Designing a Minibinder against an Mpv17-like Protein

The target is the Mpv17-like protein from the freshwater mussel Potamilus streckersoni; the sequence used here may be one domain of it. Its family consists of small membrane proteins, so greasy, helix-rich surfaces are no surprise.

Target sequence: MMQSVLKKRPLMRTMIAYGFVNVTADALEQNLISKKKVYDSLKTVRVTLVGTFLVAPLVFNWIRLTERLLPSKKVPAVLIKVLCDQFLFAPVAITTFYIGTNILERQKDLLAEWKRKFFPTWTTGMMFWPIAQAINFRFIPWELKTIYLPCCSLIWTTYLCYMKEK

The binder is a minibinder of 89 residues, with two long helices joined by a loop.

Starting design: HEEEKEEEKEEEKEEDKLQVALLEKFMNKAEPFMMKMLEEELMEELEEIEKNGGDPEEVEEAKLDYEIDKMGVKMYMEFILKGLRKKVQ

The site lies mostly on target helices. Its greasy part includes the target's Leu11, Met12, Ile16, Phe20, Val23, Leu42, Val45, Leu49 and Phe53. Around this lie positive charges: Lys7, Arg13, Arg46 and Arg106. In the starting model, the binder's helix 1 lays Phe26, Met27, Ala30 and Met34 against the greasy part, while helix 2 adds Val73, Tyr76, Phe79 and Ile80. Binder residues Asp65 and Asp69 both pair with the target's Arg13.

Structures and binding effects alike are computed here, and nothing has been measured in a laboratory. Each mutant is compared with the baseline, meaning the best design so far, and replaces it only if predicted to be better.

1. The first mutant carries Glu41Phe, late in helix 1. In the baseline, Glu41 sits at the edge of the site, only grazing the target's Pro10, Leu11 and Met12. The swap is disfavored by the calculation, and the baseline stays as it is. The model does not place Phe41 reliably, so its contacts cannot be described. One possible reason is that a bulky aromatic ring suits this edge less well than a charged, flexible chain.

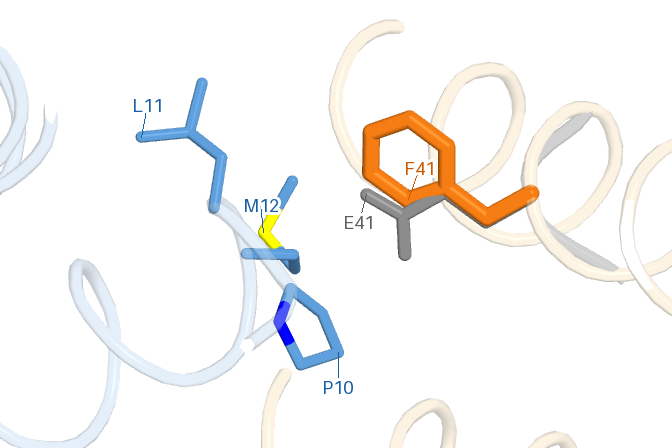
Glu41Phe near the target's Pro10, Leu11 and Met12, with the old side chain in gray, the new one in orange and target residues in blue, laid onto the pose of the design it was made from. Dashes in these pictures mark polar contacts in a single prediction; the discussion ignores those that don't recur across predictions.

2. Next comes Lys87Glu, near the end of helix 2. Lys87 forms a salt bridge with the target's Asp40 and rests on Leu42. Reversing its charge leaves predicted binding about level, so Lys87 is kept. Glu87 still lies on Leu42 but now has a like charge close to Asp40. That should cost something; small new contacts elsewhere, such as Leu23 of the binder on Leu49 of the target, may offset it.

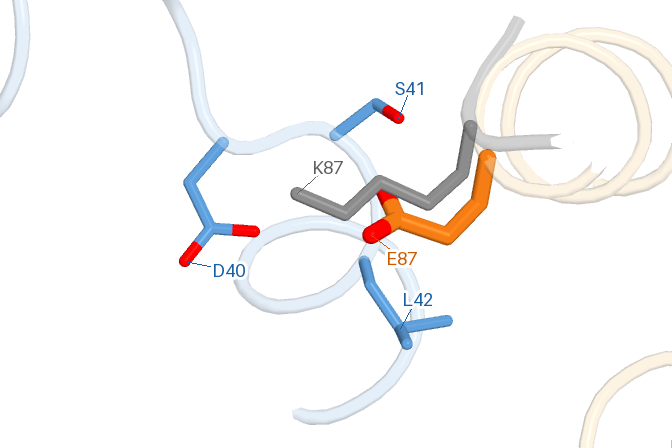
Lys87Glu beside the target's Asp40, Ser41 and Leu42.

3. In this mutant the swap is Gln19Glu, in the first half of helix 1. Gln19 makes a hydrogen bond to the target's Arg46. The calculation favors the change, and Glu19 enters the baseline. The new side chain forms a salt bridge with Arg46 and also lies against Leu42. A negative charge facing a positive one probably explains the gain, since the two side chains are otherwise much alike in size.

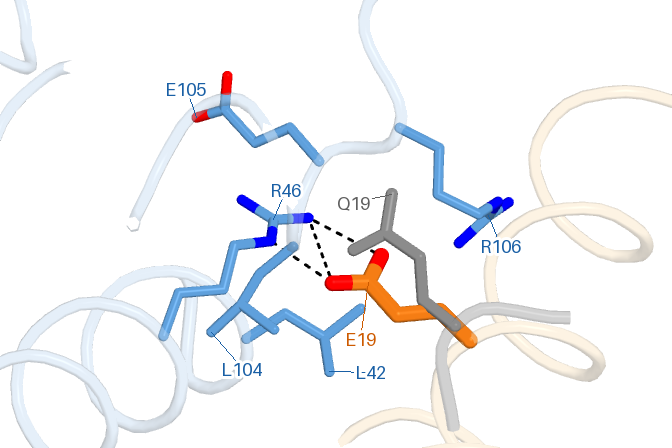
Gln19Glu among the target's Leu42, Arg46, Leu104, Glu105 and Arg106.

4. Leu18Phe changes the neighboring position on helix 1, where Leu18 makes only slight contact with the target's Arg106. Predicted binding hardly moves, and the baseline keeps Leu18. Phe18 does settle against Arg106, yet this extra contact appears to be worth little, perhaps because it lies at the rim of the interface.

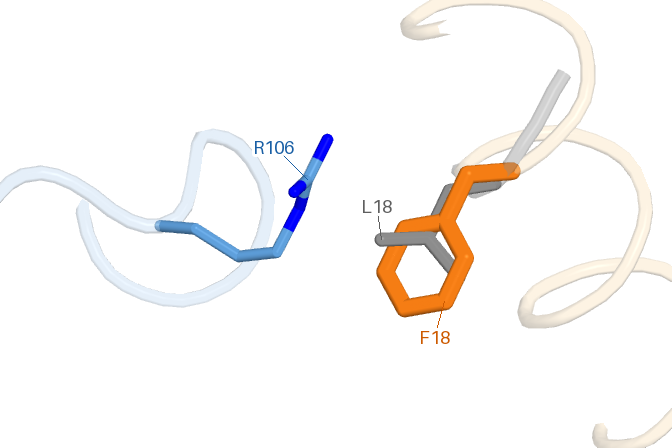
Leu18Phe next to the target's Arg106.

5. The swap here is Leu22Ile, one helical turn further along helix 1. Leu22 also has just a faint contact with Arg106 of the target. The calculation sees no real difference, and Leu22 remains. Ile22 holds no steady contact with the target. As the two side chains are equally greasy and similar in size, a flat result is unsurprising.

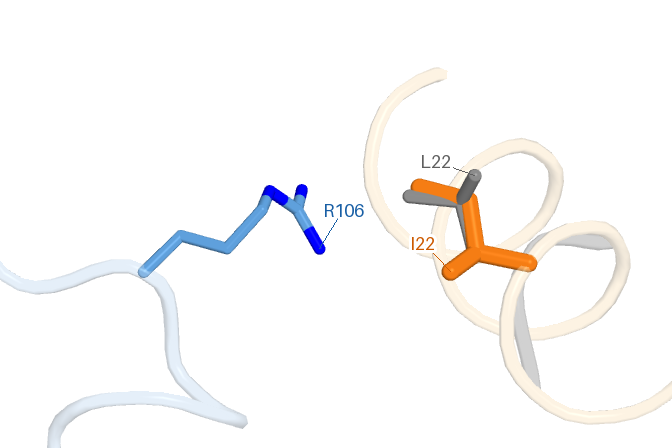
Leu22Ile near the target's Arg106.

6. Position 87 returns with Lys87Ala. In the baseline, Lys87 still pairs with the target's Asp40 and covers part of Leu42. Trimming it to alanine is predicted to boost binding, and Ala87 is carried forward. The salt bridge is gone, but Ala87 stays on Leu42, and its backbone hydrogen-bonds to Ser41. Perhaps a small, uncharged residue simply suits this spot beside Leu42 better than either long, charged side chain, lysine or glutamate.

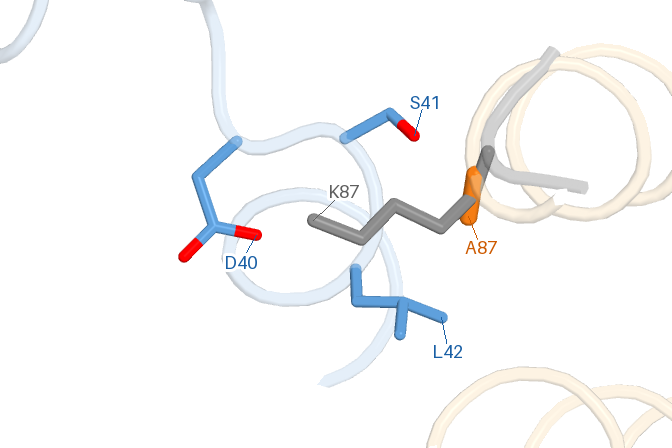
Lys87Ala beside the target's Asp40, Ser41 and Leu42.

7. Two swaps on helix 2 come together: Gly72Met and Gly83Asn. Gly72 scarcely meets the target's Ile16 and Phe20, whereas the backbone of Gly83 hydrogen-bonds to Ser41. The pair comes out about even with the baseline, which keeps both glycines. Met72 gains a greasy contact with Phe20, but Asn83 has only light contact with Ser41 and Val45, and the backbone bonds from positions 83 and 87 to Ser41 disappear. Gain and loss may cancel, though the pair cannot show what each swap does alone.

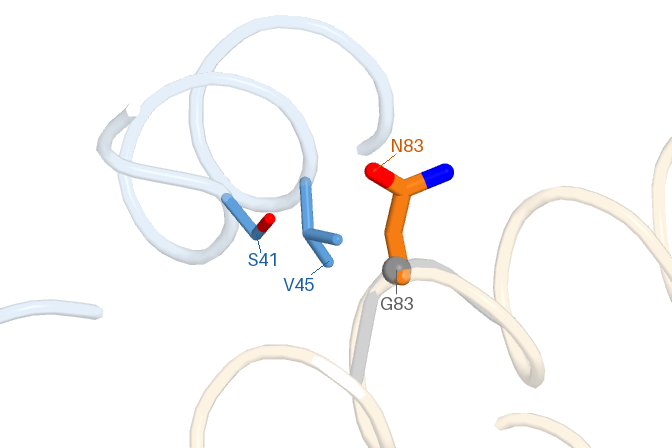
Gly83Asn near the target's Ser41 and Val45.

8. Glu19Leu tests the residue that now pairs with Arg46 of the target and lies on Leu42. This mutant is strongly disfavored by the calculation, and Glu19 stays. Leu19 manages only weak contact with Leu42 and Leu104. The likely reason is the lost charge: a greasy side chain offers Arg46 no partner.

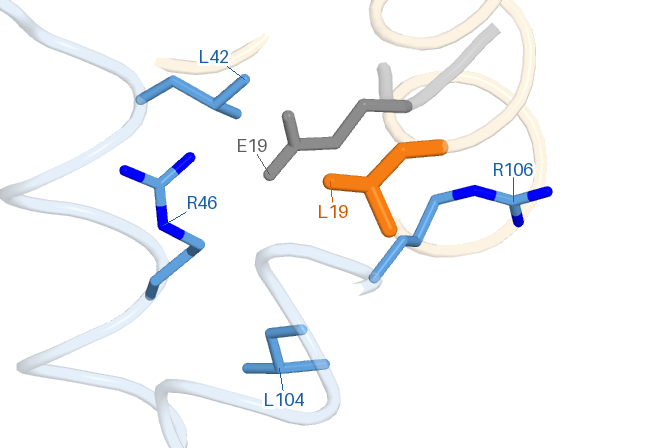
Glu19Leu among the target's Leu42, Arg46, Leu104 and Arg106.

9. The same position now takes a polar residue, Glu19Asn, again giving up the salt bridge to Arg46 and the contact with Leu42. The swap is predicted to diminish binding, and the baseline does not change. Asn19 finds a different partner, its side chain hydrogen-bonding to the backbone of Leu104. Being uncharged, it cannot replace the salt bridge, which probably accounts for the loss.

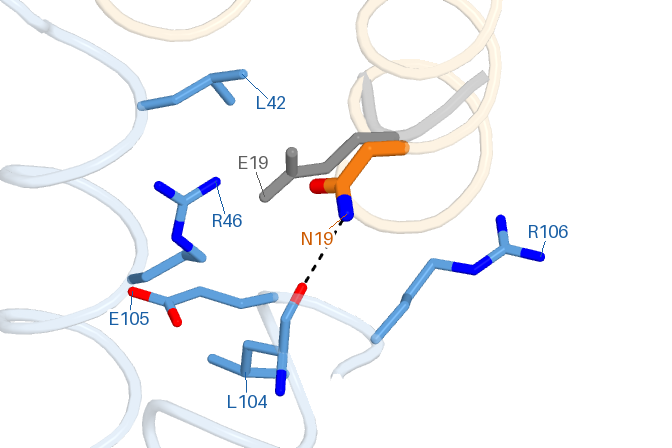
Glu19Asn among the target's Leu42, Arg46, Leu104, Glu105 and Arg106.

10. This mutant combines Phe79Leu and Gly83Leu, one turn apart on helix 2. Phe79 lies on the target's Val23, and Gly83 offers Ser41 a backbone hydrogen bond. Together the swaps are predicted to boost binding, and both join the baseline. Leu79 reaches Phe20 as well as Val23. Leu83 keeps the backbone bond and adds contact with Ser41, Thr44 and Val45, while Ile80 gives up its contact with Leu49. More greasy contact is the probable source of the gain, but how the two swaps share it is unknown.

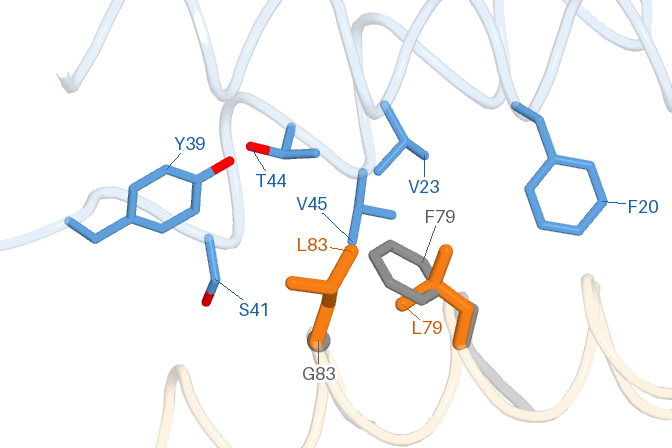
Gly83Leu and Phe79Leu near the target's Phe20, Val23, Tyr39, Ser41, Thr44 and Val45.

11. Phe33Ala on helix 1 is paired with Asp65Glu on helix 2. Phe33 has no steady contact with the target, while Asp65 forms a salt bridge with Arg13. For the calculation, this mutant and the baseline are near equals, so neither swap is kept. Ala33 is as remote from the target as Phe33 was, and Glu65 only brushes Arg13. The baseline's second partner for Arg13, Asp69, may cushion the weaker contact.

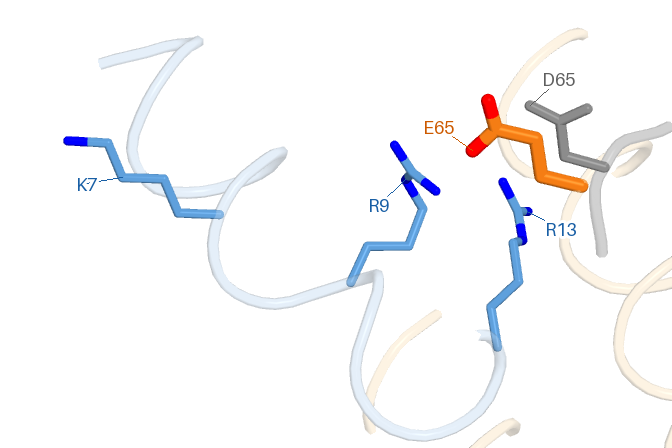
Asp65Glu near the target's Lys7, Arg9 and Arg13.

12. Here Asp65Glu stands alone, starting from the same salt bridge to Arg13. Predicted binding stays about where it was, and Asp65 is retained. This time Glu65 keeps the salt bridge. Both residues carry the same negative charge, so the extra length seems to matter little.

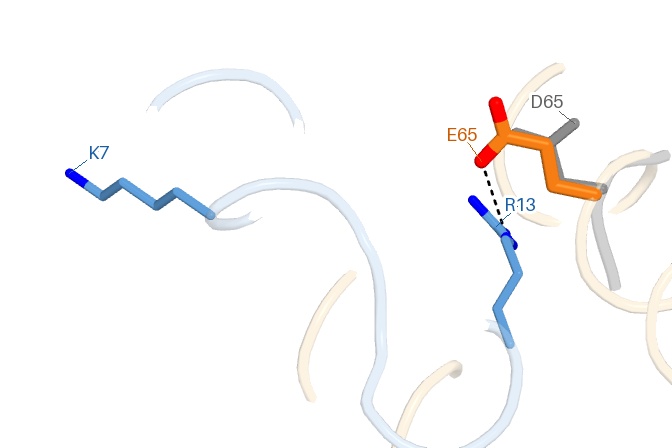
Asp65Glu near the target's Lys7 and Arg13.

13. Phe33Ala is now tried by itself, at a position with no steady contact with the target. The effect is close to nil, and the baseline keeps Phe33. Ala33 touches nothing on the target either, though Met37 gains contact with Leu11 and Val73 with Met12. Those small additions bring no clear benefit, and the contacts do not say why.

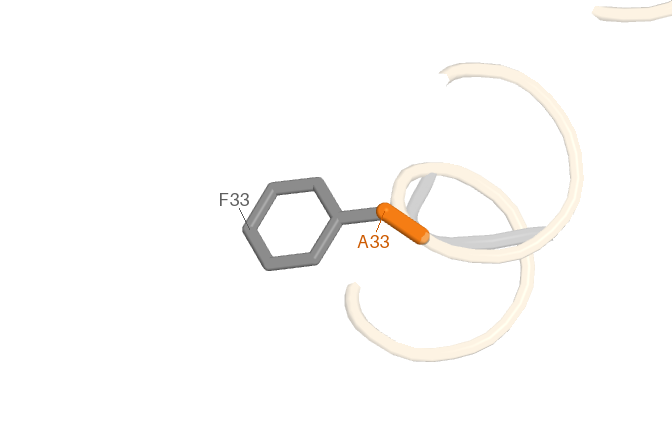
Phe33Ala, with no target residue close enough to be drawn.

14. Leu42Phe lies late in helix 1, and the binder's Leu42 (not to be confused with the target's) makes no steady contact across the interface. Calculated binding is essentially unchanged, so leucine remains. Phe42 does not reach the target either, which fits the flat result.

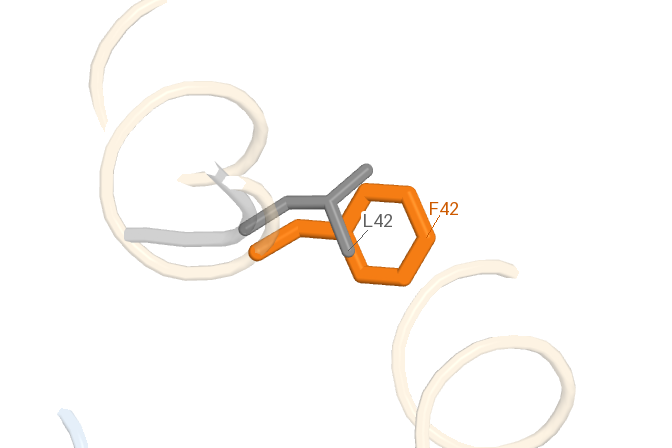
Leu42Phe on the binder, with no target residue close enough to be drawn.

15. The last mutant joins Leu18Ala on helix 1 to Gly54Asn in the loop between the helices. In the current baseline, neither residue has a steady contact with the target. The two swaps together make no appreciable difference, and neither is adopted. Ala18 just touches Arg106, and Asn54 remains clear of the target. With so little contact before or after, a neutral result is reasonable.

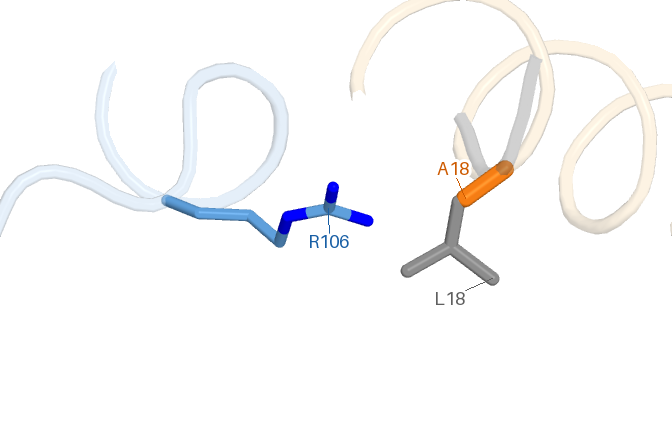
Leu18Ala near the target's Arg106.

The overall best design is therefore the baseline from mutant 10, carrying Gln19Glu, Lys87Ala, Phe79Leu and Gly83Leu. The calculation favors it by a wide margin over the starting design.

Final design: HEEEKEEEKEEEKEEDKLEVALLEKFMNKAEPFMMKMLEEELMEELEEIEKNGGDPEEVEEAKLDYEIDKMGVKMYMELILKLLRKAVQ

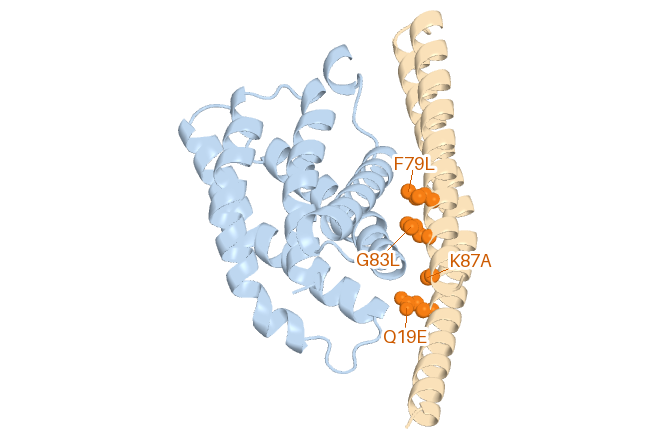
The whole final complex, with the target in pale blue, the binder in pale orange and the side chains that differ from the start as orange spheres.

What does this target want from a binder? Above all, the predictions favor a negative charge at position 19, facing the target's Arg46. Glutamate does better there than glutamine, asparagine or, by a wide margin, leucine. Asp65 and Asp69 answer Arg13 in the same way, and at 65 glutamate appears to serve about as well as aspartate.

Between these charges, the interface needs greasy side chains. On helix 1, Phe26, Met27, Ala30 and Met34 cover Met12, Ile16, Leu49 and Phe53 of the target. On helix 2, Val73, Tyr76 and Ile80 continue the surface, and Tyr76 adds a hydrogen bond to Thr52. These residues are never varied here, so their importance is inferred from contacts alone. Leucines at 79 and 83 are favored as a pair, with their separate shares unknown.

Near the end of helix 2, small and uncharged is the better choice: alanine at 87 is preferred to lysine, and glutamate brings no gain over lysine.

The predictions advise against removing the charge at 19 and against phenylalanine at 41. Little should be expected from the tested changes at 18, 22, 33 or 42, where contact with the target is slight or absent. Even a new contact, such as Phe18 on Arg106, need not improve predicted binding.